Shaping a nanobody against a rhodanese domain

The surface this nanobody covers is made up of one helix, the loop that follows it, a second loop rich in aspartate, and parts of two strands. It belongs to a rhodanese domain-containing protein from an Acidobacteriota bacterium.

Target sequence: MPEIRQLSASEAAALIESDPTIERVDVRTEQEREIAAIAGFRLLDRKYHDQLRLLDRDTPIVFQCHHGIRSQHAAEYFRQQGFTTLYNLHGGIDAWSLVVDPSVPRY

Starting nanobody: QVQLVESGGGLVQAGGSLRLSCTASGRTSSIYGMAWFRQAPGKEREFLATVRWSSGRTYYMDSVKGRFTISRDKGKNTVYLQMDSLKPEDTAVYYCTALDRTNPVGPYWGQGTQVTVSS

Predicted starting complex, target first:
């Protein structure tokens, strides 16, 4: 069973730089996204969920929420769907704001 | 560890073609893709193209789409970059990378191969 790898904010930034085509999935709510968002992450709405299900199973995906909990659960769901290259942003957008991009508001 | 050896660079006239190769060796079982980057003097490293190792699916930056073709040979652990219709602005050191699902902190880089396009 493929492992879901935990990424620090610094590691996530490095991974995205190394593979700019990685799928970047925001599993928060629309309301949370209005407050703050990481550039390049897309809200997991129904349309995006349907698009993701059609991708090759080796597609790398990073999941992001506020603190890393909801996104871990989303990653587990996609693992059950057969995806093999899954990452969770440990500490979520909160850690990203502190470590990678201070212009991203905390809340 | 993964070792990467790039080859195929050289001097070519504008409008010409080159084919770059990059062979990965070492612990390659968790590689999910390979990619090409380039770096011109005084510029930041630029992503160009990637190929997913299992599916063969490819992705390109707009600046090279239609002119460059990435491909792979899984049996040889080798990725290629076919570069056609070369322009002077394509002059750079070209690097390949191996994208390893278990090592997200950084890709492995070789020393690169120089491509110089003269007018």
């Amino acid at each position: 069973m493929p492992e879901i790898r935990q990424l620090s904010a610094s590691e996530a930034a490095a991974l995205i730089e190394s593979d700019p085509t990685i799928e970047r999935v925001d599993v928060r709510t629309e309301q949370e996204r209005e407050i703050a968002a990481i550039a390049g992450f897309r809200l997991l709405d129904r349309k995006y969920h349907d698009q993701l299900r059609l991708l090759d199973r080796d597609t790398p995906i990073v999941f992001q929420c506020h603190h890393g909990i909801r996104s871990q659960h989303a990653a587990e769901y996609f693992r059950q769907q057969g995806f093999t290259t899954l990452y969770n942003l440990h500490g979520g957008i909160d850690a990203w704001s502190l470590v990678v991009d201070p212009s991203v508001p905390r809340y | 560890q993964v070792q990467l050896v790039e080859s195929g660079g050289g001097l070519v006239q504008a409008g010409g073609s080159l084919r770059l190769s990059c062979t990965a060796s070492g612990r390659t079982s968790s590689i999910y893709g390979m990619a090409w980057f380039r770096q011109a003097p005084g510029k930041e490293r630029e992503f160009l193209a990637t190929v997913r190792w299992s599916s063969g699916r490819t992705y390109y930056m707009d600046s090279v789409k239609g002119r460059f073709t990435i491909s792979r040979d899984k049996g040889k652990n080798t990725v290629y970059l076919q570069m056609d219709s070369l322009k002077p602005e394509d002059t750079a050191v070209y690097y390949c990378t191996a994208l390893d699902r278990t090592n997200p902190v950084g890709p492995y880089w070789g020393q690169g191969t120089q491509v110089t396009v003269s007018s």

All structures and outcomes here come from computer prediction, with nothing measured at the bench. Numbering runs sequentially along each chain, without an antibody scheme. Every change is in the binder, and each variant is built on and compared with the baseline, the best design so far.

What happens with Tyr32→Phe + Arg101→Lys + Thr102→Ile + Pro107→Phe?

Result: The modelled interface deteriorates sharply. In the starting design, CDR1's Tyr32 hydrogen-bonds to target Asp19 and lies against Pro60 and Thr85. In CDR3, Arg101 bonds to target Thr85 and Tyr87, Thr102 bonds to Arg5, and Pro107 rests on Ser18. The variant has no reliable placement, and no single change can be blamed.

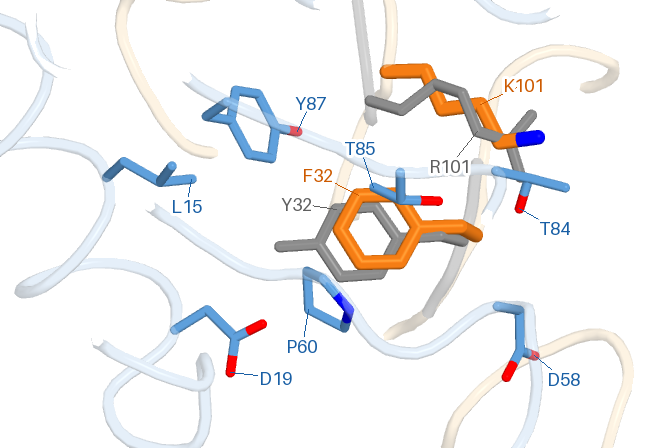
Tyr32→Phe and Arg101→Lys laid onto the baseline pose near target Asp19, Pro60, Thr85 and Tyr87, with old side chains gray, new ones orange and target residues blue. Each close-up shows one of several predicted models, with close polar atoms joined by dashes; a bond that most other predictions lack is treated as absent in the text.

How does Leu99→Tyr fare in CDR3?

Result: This variant is expected to be a stronger binder and becomes the baseline. Leucine only leans on target Ser18 and Asp19. Tyrosine keeps the Asp19 contact and hydrogen-bonds to the Ser18 backbone, although binder Tyr32 stops packing against Asp19. A ring with a polar tip probably suits this helix end better than plain hydrocarbon.

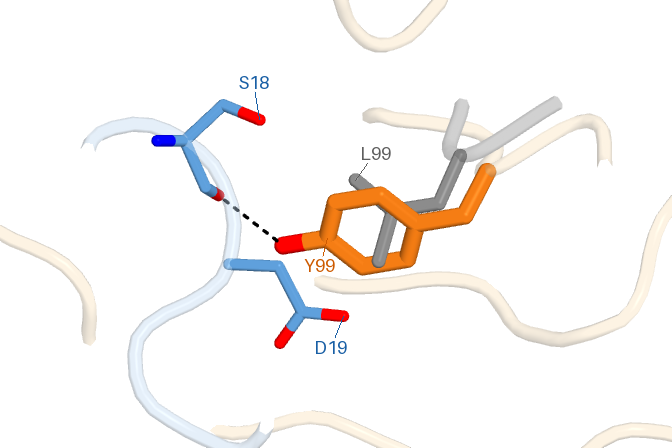
Leu99→Tyr beside target Ser18 and Asp19.

What does Ser54→Met do in CDR2?

Result: It is predicted to be harmless, with no gain, so serine stays. Both residues bond to target Asp58 through their own backbone, which may be why the side chain matters little. Methionine's added packing on Asp58 brings no evident benefit.

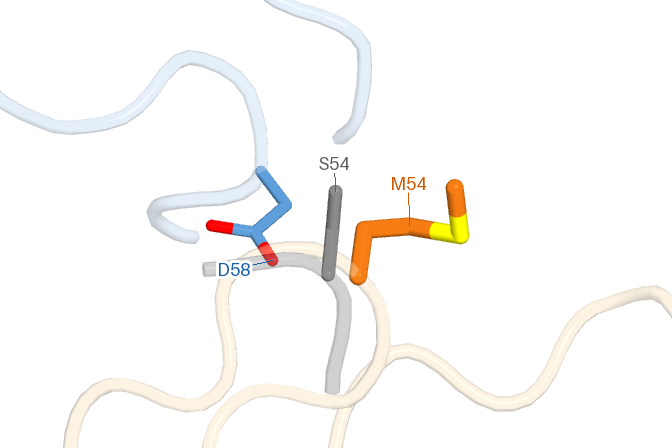
Ser54→Met beside target Asp58.

What about Tyr32→Leu + Thr50→Val + Tyr99→Lys + Arg101→Thr?

Result: The variant ranks far lower. In the baseline, Tyr32, Tyr99 and Arg101 hydrogen-bond to target Asp19, Ser18, and Thr84 and Thr85 respectively, while CDR2's Thr50 grazes Thr21. No dependable pose emerges afterwards. Disturbing several polar contacts at once may be the cause.

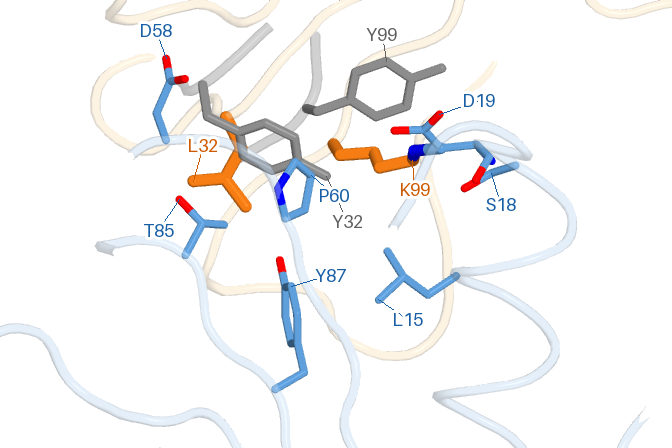
Tyr99→Lys and Tyr32→Leu near target Ser18, Asp19, Pro60 and Thr85.

What is the effect of Pro104→Tyr in CDR3?

Result: The modelled interaction is essentially unchanged, and proline is kept. Proline touches target Arg5, whereas the larger ring also reaches Leu7 and Glu11. However, binder Thr102 loses its backbone bond to Arg5, which may cancel the extra packing.

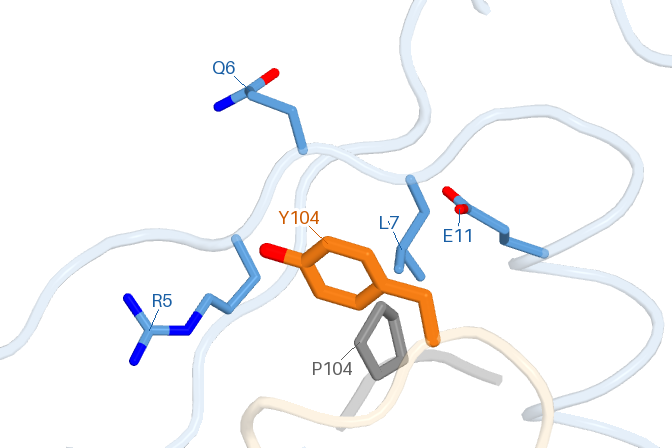
Pro104→Tyr with target Arg5, Gln6, Leu7 and Glu11.

How does Arg52→Lys play out in CDR2?

Result: The modelled interaction gets much weaker. Arginine hydrogen-bonds to both the side chain and backbone of target Thr21 and lies against Pro60. Lysine keeps only a bond to Thr21, losing the backbone bond and the packing. Since both are positive, arginine's flat group with several donors seems to matter beyond its charge.

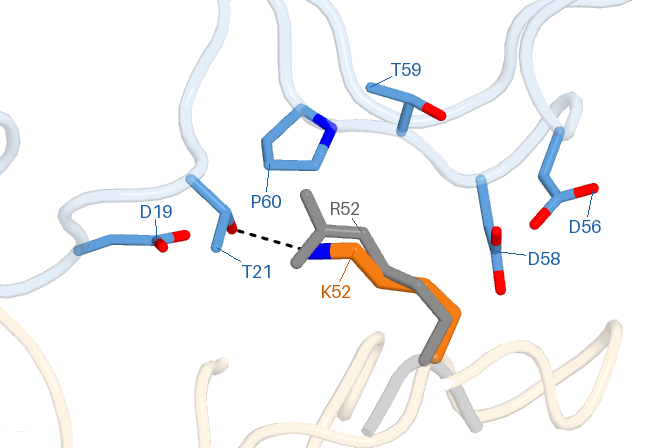
Arg52→Lys near target Asp19, Thr21, Asp58 and Pro60.

And Arg52→Lys + Arg57→Lys + Tyr99→Asp + Arg101→Pro?

Result: The set is predicted to be very harmful. The model cannot place this binder with confidence. Lys52 is already costly alone, and the variant also replaces the residues that bond to target Ser18, Thr84 and Thr85. Binder Arg57, in CDR2, only brushes target Asp56 beforehand.

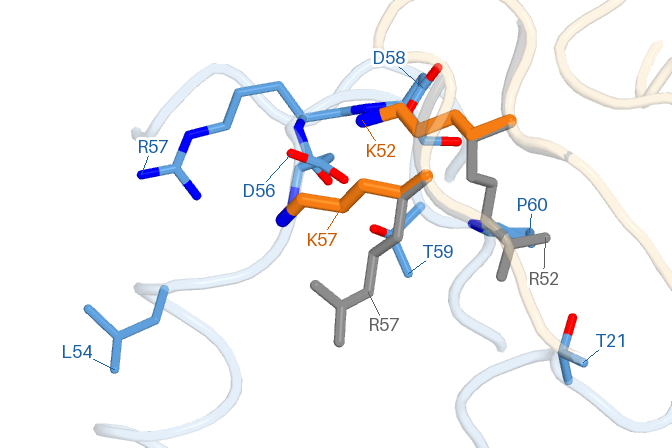
Arg52→Lys and Arg57→Lys laid onto the baseline pose near target Thr21, Asp56, Asp58 and Pro60.

What follows from Val105→Leu in CDR3?

Result: The variant ranks level with the baseline and is not adopted. Valine scarcely meets target Glu11, and leucine makes no lasting contact, so there appears to be little to lose here.

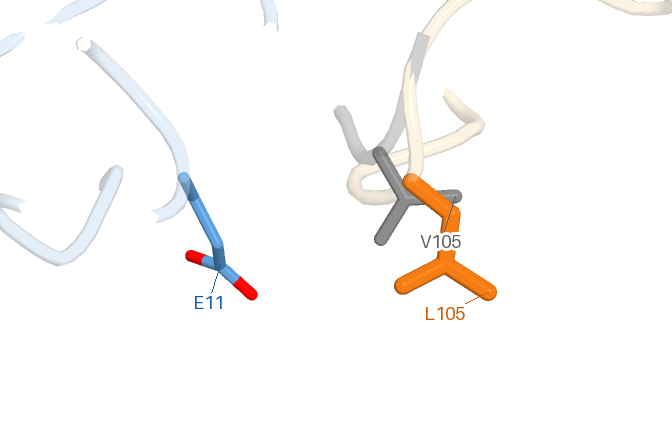
Val105→Leu near target Glu11.

What does Tyr32→Ser do?

Result: A much weaker binder is expected. Tyrosine spans target Asp19, Pro60 and Thr85, and with serine the pose becomes uncertain. Serine keeps a hydroxyl but lacks the reach and the ring, a loss that the rest of this baseline apparently cannot absorb.

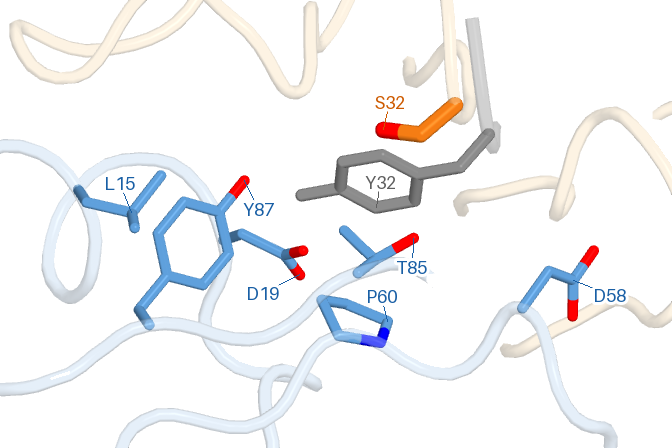
Tyr32→Ser near target Asp19, Pro60 and Thr85.

How does Tyr32→Asp + Ser55→Ala + Tyr59→Ser + Val105→Tyr turn out?

Result: The modelled interface deteriorates badly, leaving no trustworthy pose. Besides Tyr32, the variant gives up two CDR2 side chains: Ser55, which bonds to target Asp56, and Tyr59, which rests on Thr21. Val105 has only its faint touch on target Glu11. An aspartate near target Asp19 could be repelled, but these changes cannot be separated.

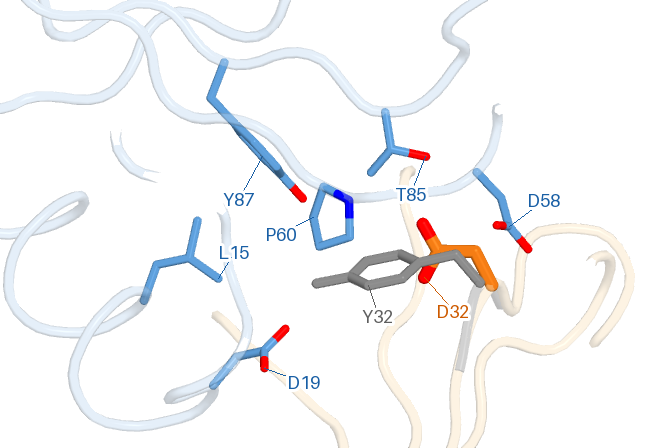
Tyr32→Asp laid onto the baseline pose near target Asp19, Asp58, Pro60 and Thr85.

What about Tyr32→Lys?

Result: It ranks far lower, with no credible docking. Lysine might in principle pair with target Asp19, but in this baseline a flexible charged chain seems a poor substitute for a ring lying on Pro60 and Thr85.

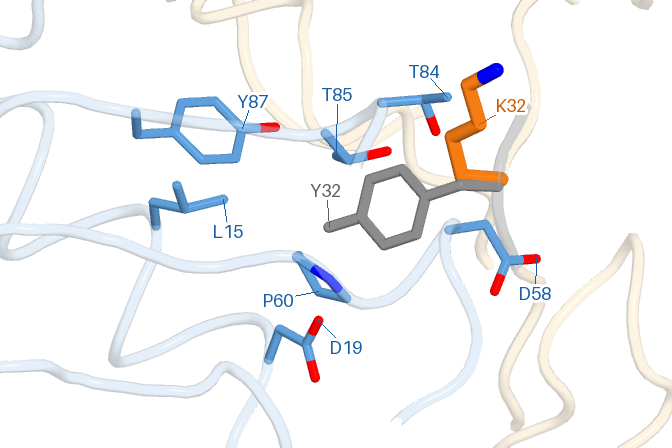
Tyr32→Lys laid onto the baseline pose near target Asp19, Pro60 and Thr85.

What comes of Thr102→Ser?

Result: The modelled interface holds steady, and threonine remains. Either residue bonds to target Arg5 through its own backbone, so the missing methyl group presumably matters little.

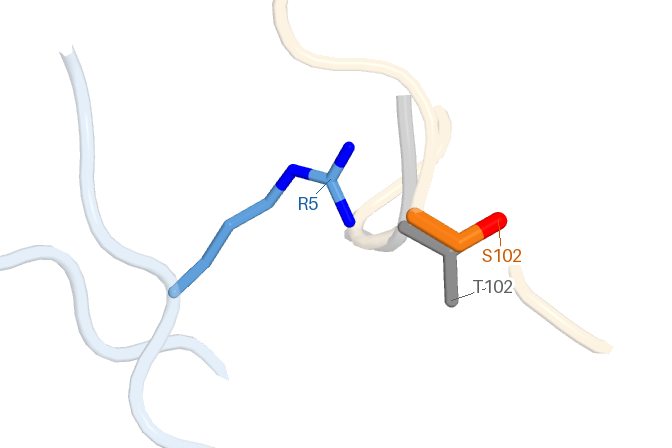
Thr102→Ser beside target Arg5.

How does the binder's Arg57→Lys fare by itself?

Result: The change is predicted to be harmless but no help, and is left out. Both side chains just skim target Asp56, and the positive charge is preserved.

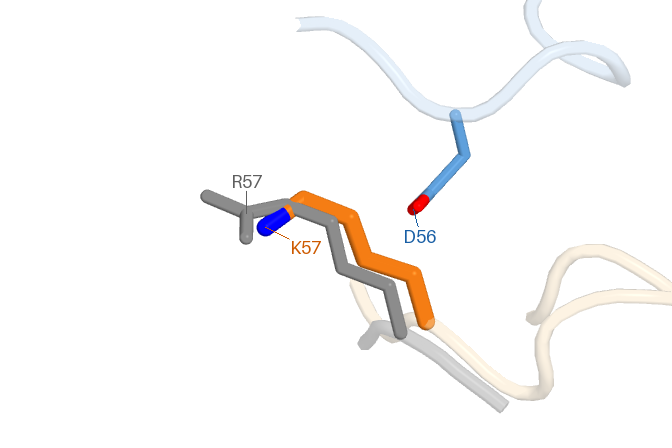
Binder Arg57→Lys near target Asp56.

What does Pro107→Glu do?

Result: The ranking hardly moves, so proline stays. Glutamate gives up the contact with target Ser18. Meanwhile binder Pro104 settles against target Leu15 and Tyr87, and Val105 against Glu11, so the loop may be compensating.

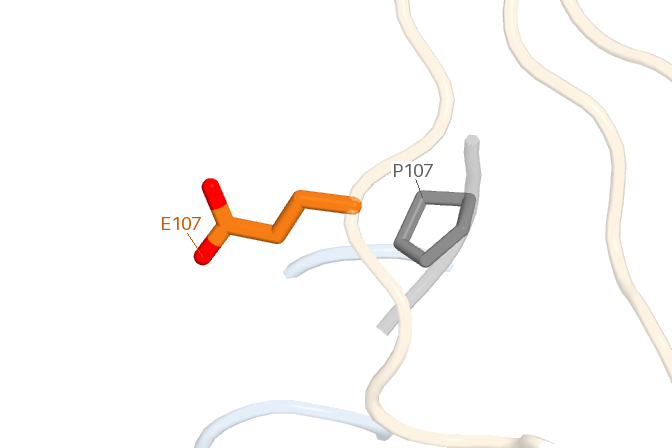
Pro107→Glu with the old binder laid onto the new pose and no target residue near enough to draw.

What happens with Ser55→Ile + Pro104→Glu + Gly106→Pro + Pro107→Lys?

Result: The modelled interaction gets far weaker, and the binder's position becomes unclear. The baseline has Ser55 bonded to target Asp56, Pro104 on Arg5, and Gly106 and Pro107 by Ser18. Rearranging prolines and glycine could reshape CDR3, though the cause is not isolated.

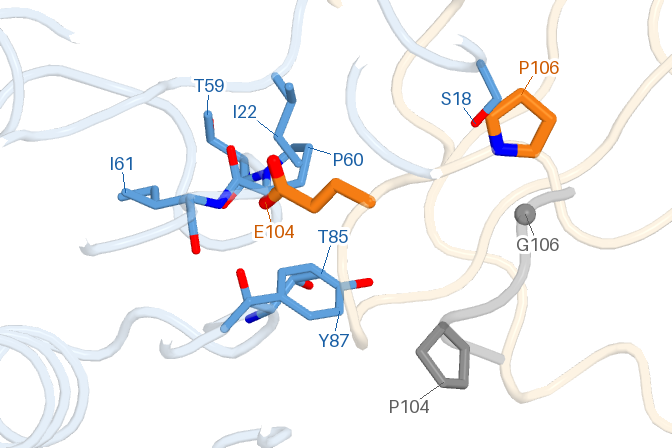
Pro104→Glu and Gly106→Pro laid onto the baseline pose with target Ser18, Ile22, Pro60 and Tyr87.

What is the effect of Ser55→Phe?

Result: It is predicted to be helpful and joins Tyr99 in the baseline. Serine's hydrogen bond to target Asp56 goes, but the ring covers both Asp56 and Asp58. Binder Ser54 gains a bond to Asp58, and the backbone bond to target Arg5 passes from binder Thr102 to Arg101, with Thr102 now packing there. Broader coverage of the acidic loop plausibly outweighs the lost bond.

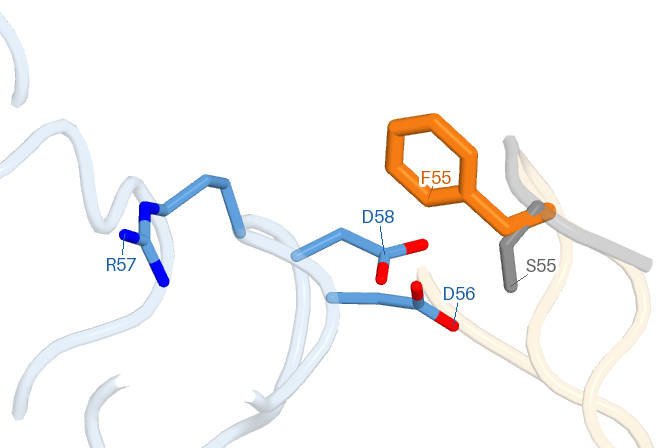
Ser55→Phe beside target Asp56, Arg57 and Asp58.

How does Tyr32→Gly + Phe55→Gln + Thr102→Ile + Val105→Leu fare?

Result: The modelled interface improves, and all four changes are kept. Gln55 still covers target Asp56 and Asp58, adds hydrogen bonds to the backbone of target Arg57 and Asp58, and bonds to Asp58 through its own backbone. Ile102 makes a backbone bond to target Arg5, while Gly32 and Leu105 have no stable contact.

The binder also shifts. Its Thr50 now bonds to target Asp19 and its Thr97 to the Ser18 backbone, while Ser54 and Tyr99 lose their bonds to target Asp58 and Ser18. These new partners may explain why Tyr32 can go here when its other replacements fare so badly, but no one change can take the credit.

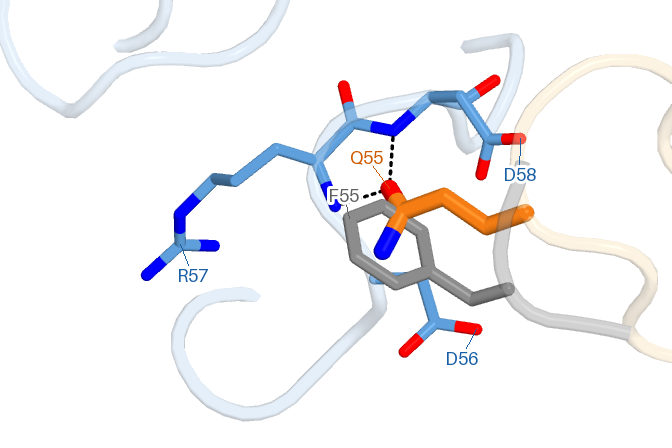
Phe55→Gln beside target Asp56, Arg57 and Asp58.

This variant is the best overall. It carries Tyr32→Gly + Ser55→Gln + Leu99→Tyr + Thr102→Ile + Val105→Leu, ranks far higher than the start, and has a confidently predicted interface.

Final nanobody: QVQLVESGGGLVQAGGSLRLSCTASGRTSSIGGMAWFRQAPGKEREFLATVRWSQGRTYYMDSVKGRFTISRDKGKNTVYLQMDSLKPEDTAVYYCTAYDRINPLGPYWGQGTQVTVSS

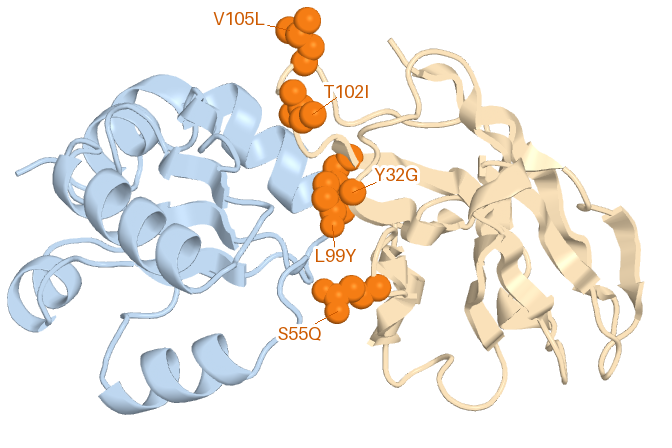
The final complex, with the target pale blue, the binder pale orange and side chains that differ from the start as orange spheres.

What does this target want from a binder?

The predictions favor hydrogen bonds backed by packing around target Ser18, Asp19 and Thr21. Binder position 52 calls for arginine, which in the final model forms a salt bridge with Asp19, bonds to Thr21 and lies on Pro60. Position 99 favors tyrosine over leucine, its ring ending up against target Leu15, Asp19, Ile22 and Pro60. The binder's Thr50 and Thr97 add short polar links, while its Phe37, Phe47, Tyr59 and Trp109 cover the helix end and adjoining loop.

At the acidic loop, the predictions favor a position 55 side chain large enough to span target Asp56 and Asp58, either phenylalanine or, with its accompanying changes, glutamine. Along the strands, binder Asp100 and Ile102 hold target Tyr87 and Arg5 through backbone bonds. Binder positions 54, 57, 102, 104, 105 and 107 each tolerate the single change tried.

The predictions argue against lysine at 52 and against replacing several contact residues at once, which usually costs the pose. They also argue against replacing Tyr32 alone: it proves dispensable only in a shifted arrangement where binder Thr50 takes up the bond to target Asp19.